Interviewer: The target is the DUF2059 domain-containing protein from Clostridium perfringens.

Target sequence: MRNLNFGDAFQLARVIKKLNLKDELKEIYSGVTEESNEQEIGMDLIYTIFDKATEKQAEQEIYKFLSRPFQIDSKEVENMDLLDVIESFSKLANIEGWKSFLKQVVKLK

Starting minibinder: SKMAKLLALAAILAIAIAPTAVLIIKEEEEEEEEEEEEEEEEEEALKLLKFALNGYDVIAEKLKKEEEEEEEEQ

This is the structural model for those sequences.
Amino acid sequence: MRNLNFGDAFQLARVIKKLNLKDELKEIYSGVTEESNEQEIGMDLIYTIFDKATEKQAEQEIYKFLSRPFQIDSKEVENMDLLDVIESFSKLANIEGWKSFLKQVVKLK
Amino acid sequence: SKMAKLLALAAILAIAIAPTAVLIIKEEEEEEEEEEEEEEEEEEALKLLKFALNGYDVIAEKLKKEEEEEEEEQ
């Protein structure tokens, strides 16, 4: 498992396009205020993506993208059980890795 | 529980999408005075990233507990 990089940002933009998430993301982002609750906004974002993922064949697009940071085949991502997914992410989920990705994304302007 | 796994995967995807969404939204705005706006974009993206991480923690803990309780009932 590895941190996201510059190439992953481009693939992520394609996922957003394929799932038709742009308008929903704009609505969530524009509704954020200084009084917003962090957990509520985070869950709103997650459930928005989840709803889109259960439509059509979007499920396979999620497996395909996550195979990149997980460094396994998308079929293997599909075969992971819930606890394996949570455990794998917790081992690599650190704020410094995500901050590095964020800085790369901001530079893409 | 396919749906629970899909929800966990969606939560992980949200963490990656959050900072990318700021970039996409800001590209529709004007390009003027970009130097200070880069710092603001970074701060806004970090804020959304923290939102997504907090949402993931809540969902992952809840799903993990539900999976463990189902195993104990058998």

Designer: All structures and effects on binding here are predicted by computation, not measured in a laboratory.

Interviewer: The first trial changes binder Ile17 to Leu, Ala52 to Ile and Gly55 to Arg. Should binding rise or fall?

Designer: The prediction falls sharply, with no reliable pose, so the start remains the running best. Ile17 originally rests against target Ile16, Leu25 and Ile49, while Ala52 and Gly55 graze target Gly42 and Ile46. Larger side chains may not fit there.

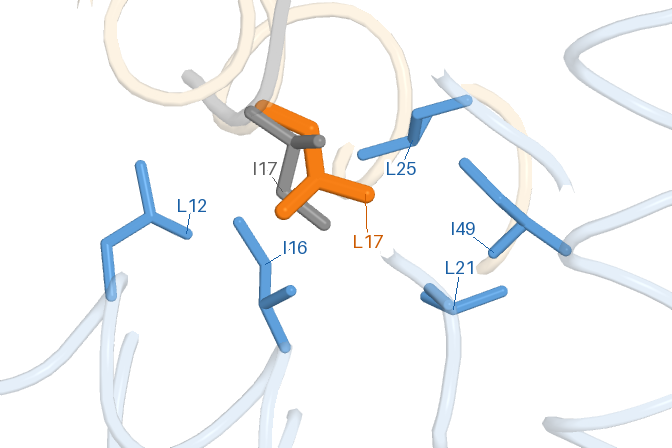
Ile17 to Leu near target Ile16, Leu25 and Ile49, with the old side chain gray, the new orange and target residues blue. In every panel, a dashed line is a polar contact in that particular model; the text goes by what most predictions agree on, which may be fewer bonds.

Interviewer: Does Ala45 to Trp bind more or less avidly than the running best?

Designer: About equally in the model, so it is not kept. It trades contact with target Leu102 for Leu25, apparently an even hydrophobic exchange.

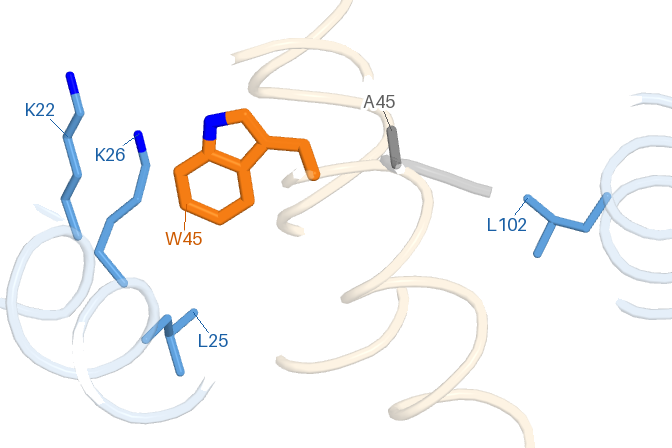
Ala45 to Trp, with target Leu25 and Leu102.

Interviewer: Does Glu42 to Ile weaken or strengthen the grip?

Designer: It strengthens the predicted grip and becomes the running best. Glu42 lies against target Leu102 and Lys103, whereas Ile meets Lys103 and Val106. A nonpolar side chain probably suits the valine and the lysine's hydrocarbon stem.

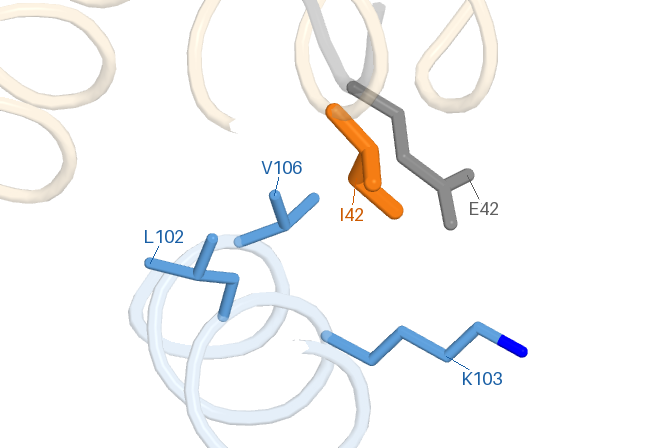
Glu42 to Ile, with target Leu102, Lys103 and Val106.

Interviewer: Could Val22 to Tyr boost avidity?

Designer: Yes, predicted binding improves, and it is carried forward. Both residues touch target Tyr29, but a ring offers more surface. The backbone of binder Ala18 also gains a hydrogen bond to that tyrosine.

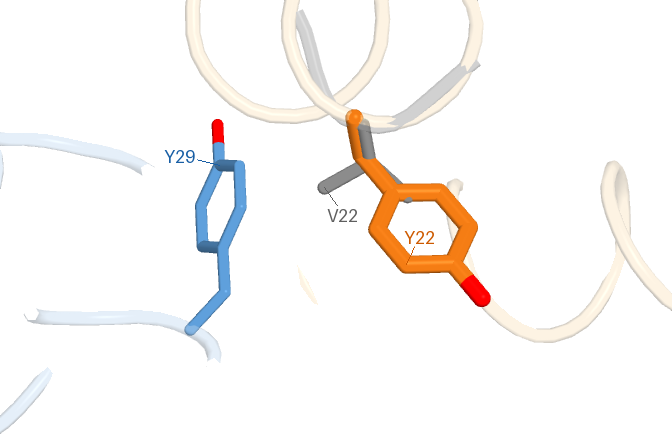
Val22 to Tyr, with target Tyr29.

Interviewer: Are Glu27 to Gln, Leu48 to Tyr and Gly55 to Ala together an upgrade or a downgrade?

Designer: A predicted upgrade, and all are kept. Gln27 leaves target Lys109 and hydrogen-bonds to the backbone of Val106. Tyr48 keeps target Tyr29 and adds Val32. Ala55 settles against target Gly42 and Met43, which glycine only brushes. Any of these could be responsible.

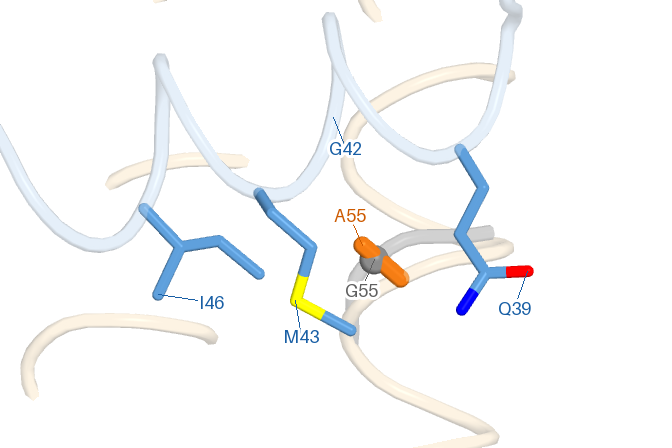
Gly55 to Ala, with target Gly42 and Met43.

Interviewer: Does the binder do better with Ile59 to Phe?

Designer: No, it is predicted to bind worse and is dropped. Phe retains target Met43 and Ile46 and reaches Tyr47, but binder Leu7 loses Tyr47, and binder Leu6 loses target Phe50 and Ala53. The ring may displace the binder's first helix.

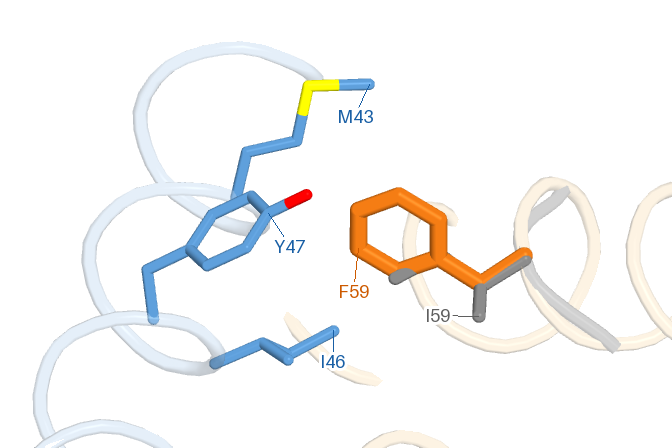
Ile59 to Phe, with target Met43, Ile46 and Tyr47.

Interviewer: Would Leu23 to Ile raise or lower binding?

Designer: Neither, by the prediction, so Leu stays. These similarly sized hydrophobic residues both contact target Leu102, Val105 and Val106.

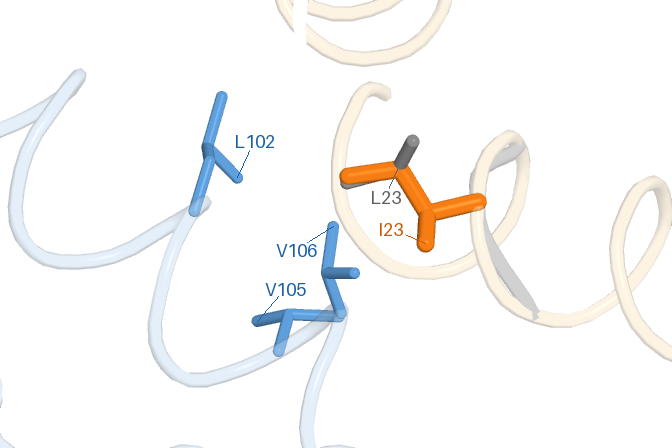
Leu23 to Ile, with target Leu102, Val105 and Val106.

Interviewer: With Thr20 to Val, Leu49 to Phe and Phe51 to Asn, is binding more or less avid?

Designer: Less avid in the model, and the set is discarded. Val20 trades target Ile16 for Phe101, Phe49 adds target Ile95 to Trp98, and Asn51 retains target Glu38 and Ile41. Binder Ile17 and Ala21 lose some packing, but no single cause stands out.

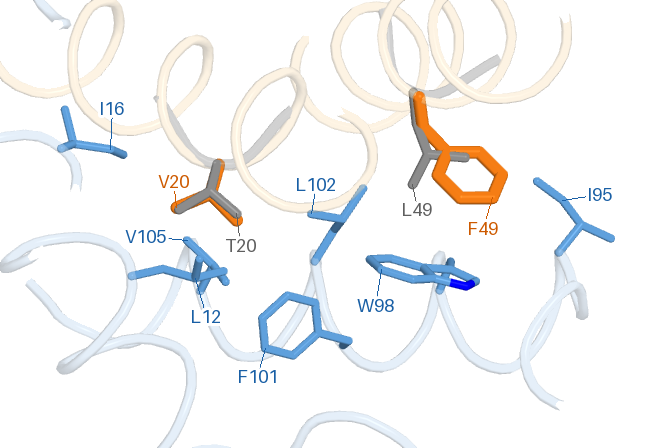
Thr20 to Val and Leu49 to Phe, with target Ile16, Ile95, Trp98 and Phe101.

Interviewer: What do Ala8 to Ser, Ala45 to His and Leu53 to Ala do to the grip?

Designer: They greatly weaken the predicted grip, leaving no dependable pose, and are dropped. Both original alanines are marginal to the interface, whereas Leu53 leans on target Phe89. Losing that hydrophobic support is one possible cause.

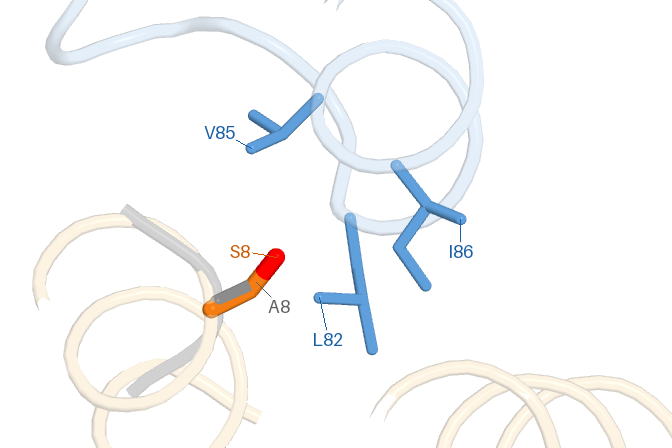
Ala8 to Ser, with target Leu82, Val85 and Ile86.

Interviewer: Could Ala11 to Lys, Tyr22 to Gln and Leu46 to Tyr boost avidity?

Designer: No, predicted binding drops steeply, with no trustworthy pose, so none is kept. In the running best, Ala11 touches target Ile46, Tyr22 meets target Tyr29, and Leu46 lies against target Lys99 and Leu102. Burying a charge at position 11 or removing the ring at 22 could be costly.

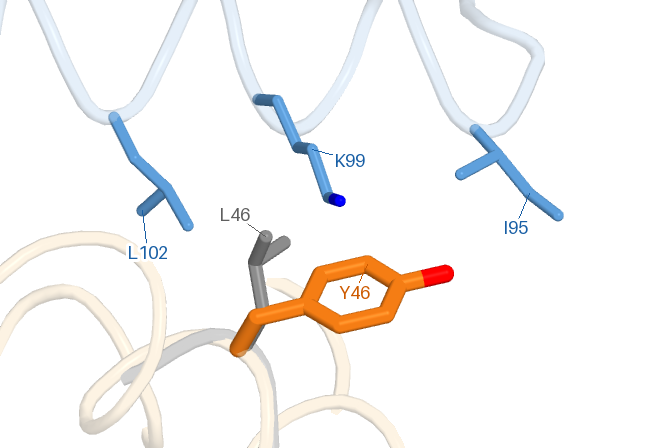
Leu46 to Tyr, with target Ile95, Lys99 and Leu102.

Interviewer: Is combining Leu46 to Trp, Leu53 to Val and Ile59 to Trp an upgrade or a downgrade?

Designer: A large predicted downgrade, also set aside. Trp46 adds target Ile95 and Trp98, but Val53 loses target Phe89, and Trp59 gives up target Met43 and Ile46, merely skimming Leu82. The binder's second helix seems to lose two anchors.

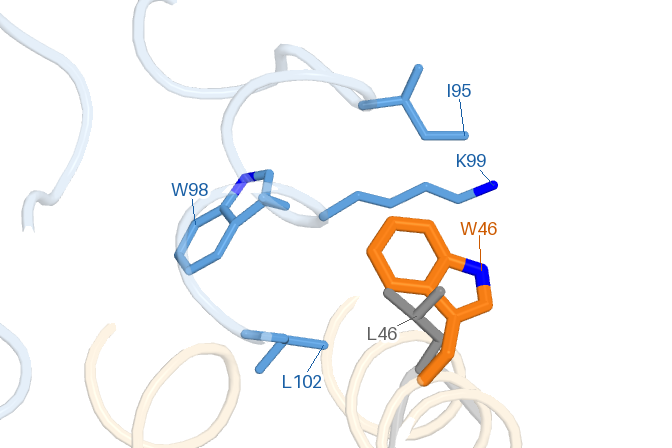
Leu46 to Trp, with target Ile95, Trp98, Lys99 and Leu102.

Interviewer: Does it bind better with Ala14 to Asn?

Designer: No, worse in the prediction, so Ala stays. Asn keeps target Ile46 and Ile49 and adds Leu45, but these nonpolar side chains offer its amide no hydrogen-bond partner, which probably makes burial costly.

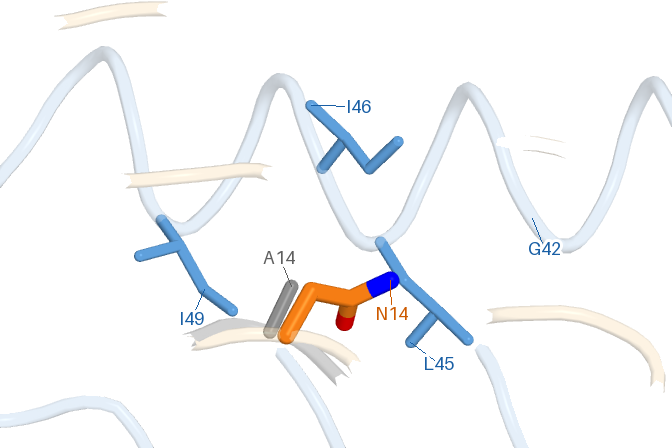
Ala14 to Asn, with target Leu45, Ile46 and Ile49.

Interviewer: Would Ala4 to Phe, Tyr22 to Phe and Ile25 to Val raise or lower binding?

Designer: Predicted binding stays about level, and the running best stands. Phe4 makes fuller contact with target Leu82, while Val25 loses target Tyr29. Phe22 preserves the packing and backbone hydrogen bond with Tyr29, suggesting that its hydroxyl is dispensable.

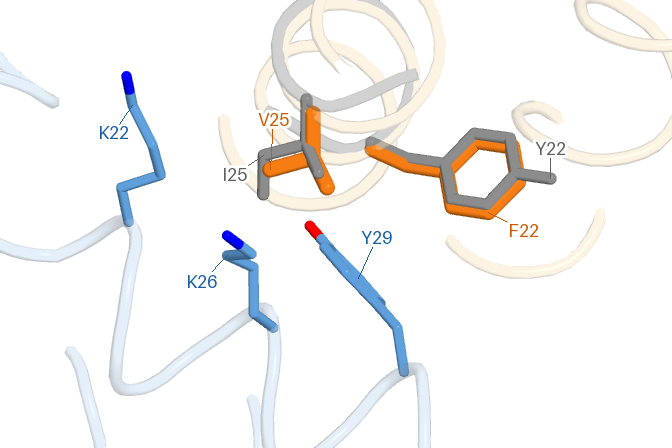
Ile25 to Val and Tyr22 to Phe, with target Lys22, Lys26 and Tyr29.

Interviewer: Do Ala18 to Met, Leu49 to Tyr and Ala55 to Leu make it more or less avid?

Designer: Far less avid in the model, so they are dropped. Met18 keeps the alanine's partners, Tyr49 adds target Ile95, and Leu55 spreads onto target Gln39 and Ile46, while binder Ala14 loses Ile46. Crowding is plausible, since Arg at position 55 also belongs to a poorly faring set.

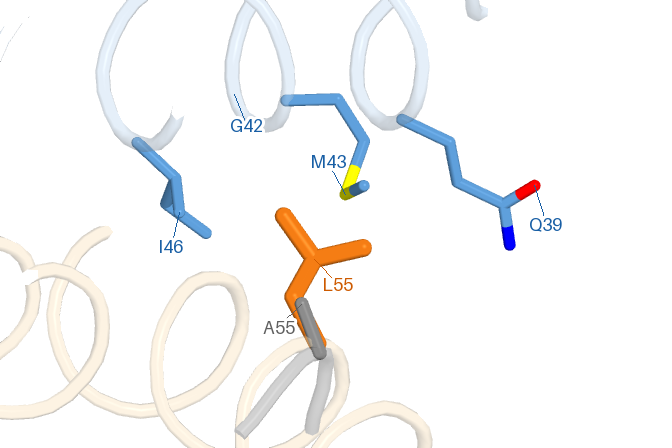
Ala55 to Leu, with target Gln39, Gly42, Met43 and Ile46.

Interviewer: Do Tyr22 to Asp, Phe51 to Thr and Glu68 to Trp weaken or strengthen the grip?

Designer: They weaken the predicted grip greatly and are not kept. Asp22 still touches target Tyr29 but loses the backbone hydrogen bond. Thr51 retains target Glu38 and Ile41, and position 68 makes no lasting contact either way. Suspicion falls on the lost ring at 22, though this is unproven.

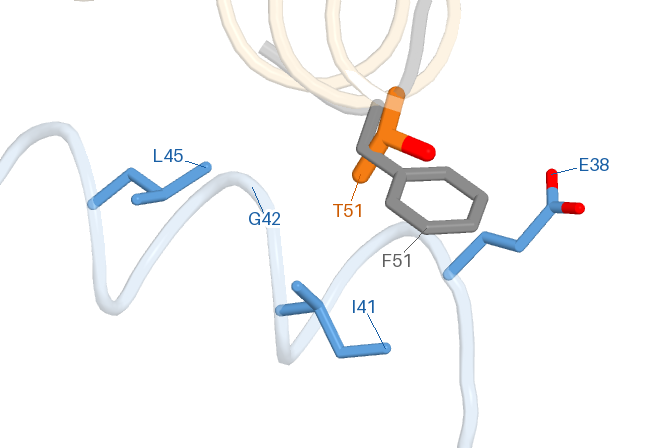
Phe51 to Thr, with target Glu38 and Ile41.

Interviewer: Could Ile17 to Ala, Phe51 to Asn and Asn54 to Ile boost avidity?

Designer: Yes, predicted binding improves, giving a new running best. Ala17 keeps target Ile16 but sheds Leu12, Leu21 and Ile49, which binder Leu13 now reaches. Asn51 keeps the ring's partners. Ile54 packs against target Glu38 and Gln39, where Asn has no stable contact. That packing may help, but Asn51's presence in an earlier losing set shows how hard credit is to assign.

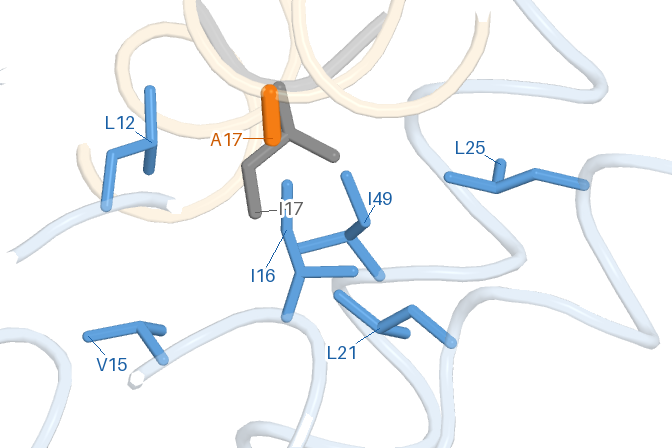
Ile17 to Ala, with target Leu12, Ile16, Leu21 and Ile49.

Interviewer: Are Leu13 to Phe, Thr20 to Trp and Tyr48 to Gln an upgrade or a downgrade?

Designer: A steep predicted downgrade, so none is adopted. Phe13 adds target Leu12 and Val15, and Trp20 adds target Ala13 and Leu108. However, Gln48 loses target Ile41, and binder Ala18 loses its hydrogen bond to target Tyr29. The added bulk may unseat the first helix.

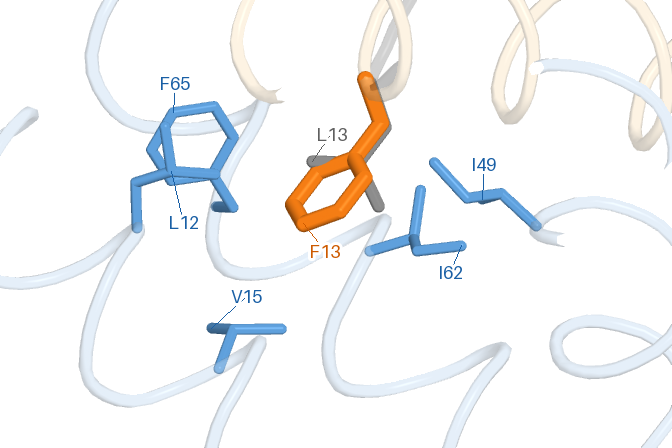
Leu13 to Phe, with target Leu12, Val15, Ile49, Ile62 and Phe65.

Interviewer: Which design is best overall?

Designer: The one from the sixteenth trial, carrying Ala17, Tyr22, Gln27, Ile42, Tyr48, Asn51, Ile54 and Ala55. It is predicted to bind far better than the start, with a confidently modelled interface.

Final sequence: SKMAKLLALAAILAIAAAPTAYLIIKQEEEEEEEEEEEEEEIEEALKYLKNALIAYDVIAEKLKKEEEEEEEEQ

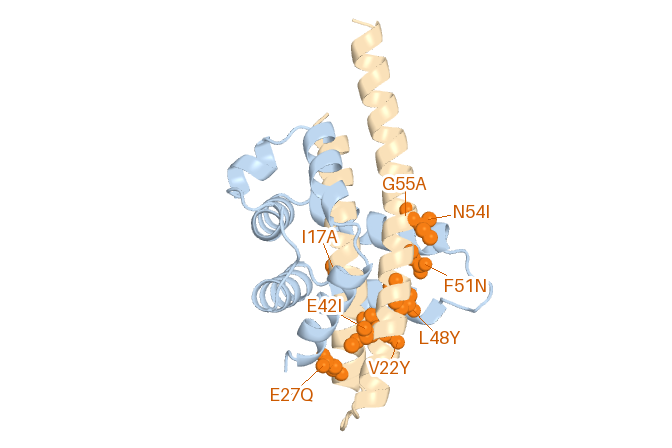
The final complex, with the target pale blue, the binder pale orange and changed side chains as orange spheres.

Interviewer: What does this target want from a binder?

Designer: The predictions favor two helices with closely fitted hydrophobic faces. In the first, binder Leu6, Leu9, Leu13 and Ile15 cover target Phe50, Tyr63, Phe65 and Trp98. Position 14 prefers alanine to a polar amide, and position 22 suits an aromatic ring against target Tyr29.

In the second helix, they favor Ile42 against target Val106 and Ile59 against target Met43 and Ile46. Less certainly, because these positions change only in groups, they favor Leu53 against target Phe89, a small residue at 55 and Ile at 54.

They disfavor rings at 59 and, more tentatively, polar replacements at 22 and extra bulk at 13, 20, 46 and 49. Touching more of the target often fails to improve predicted binding when neighboring contacts are lost.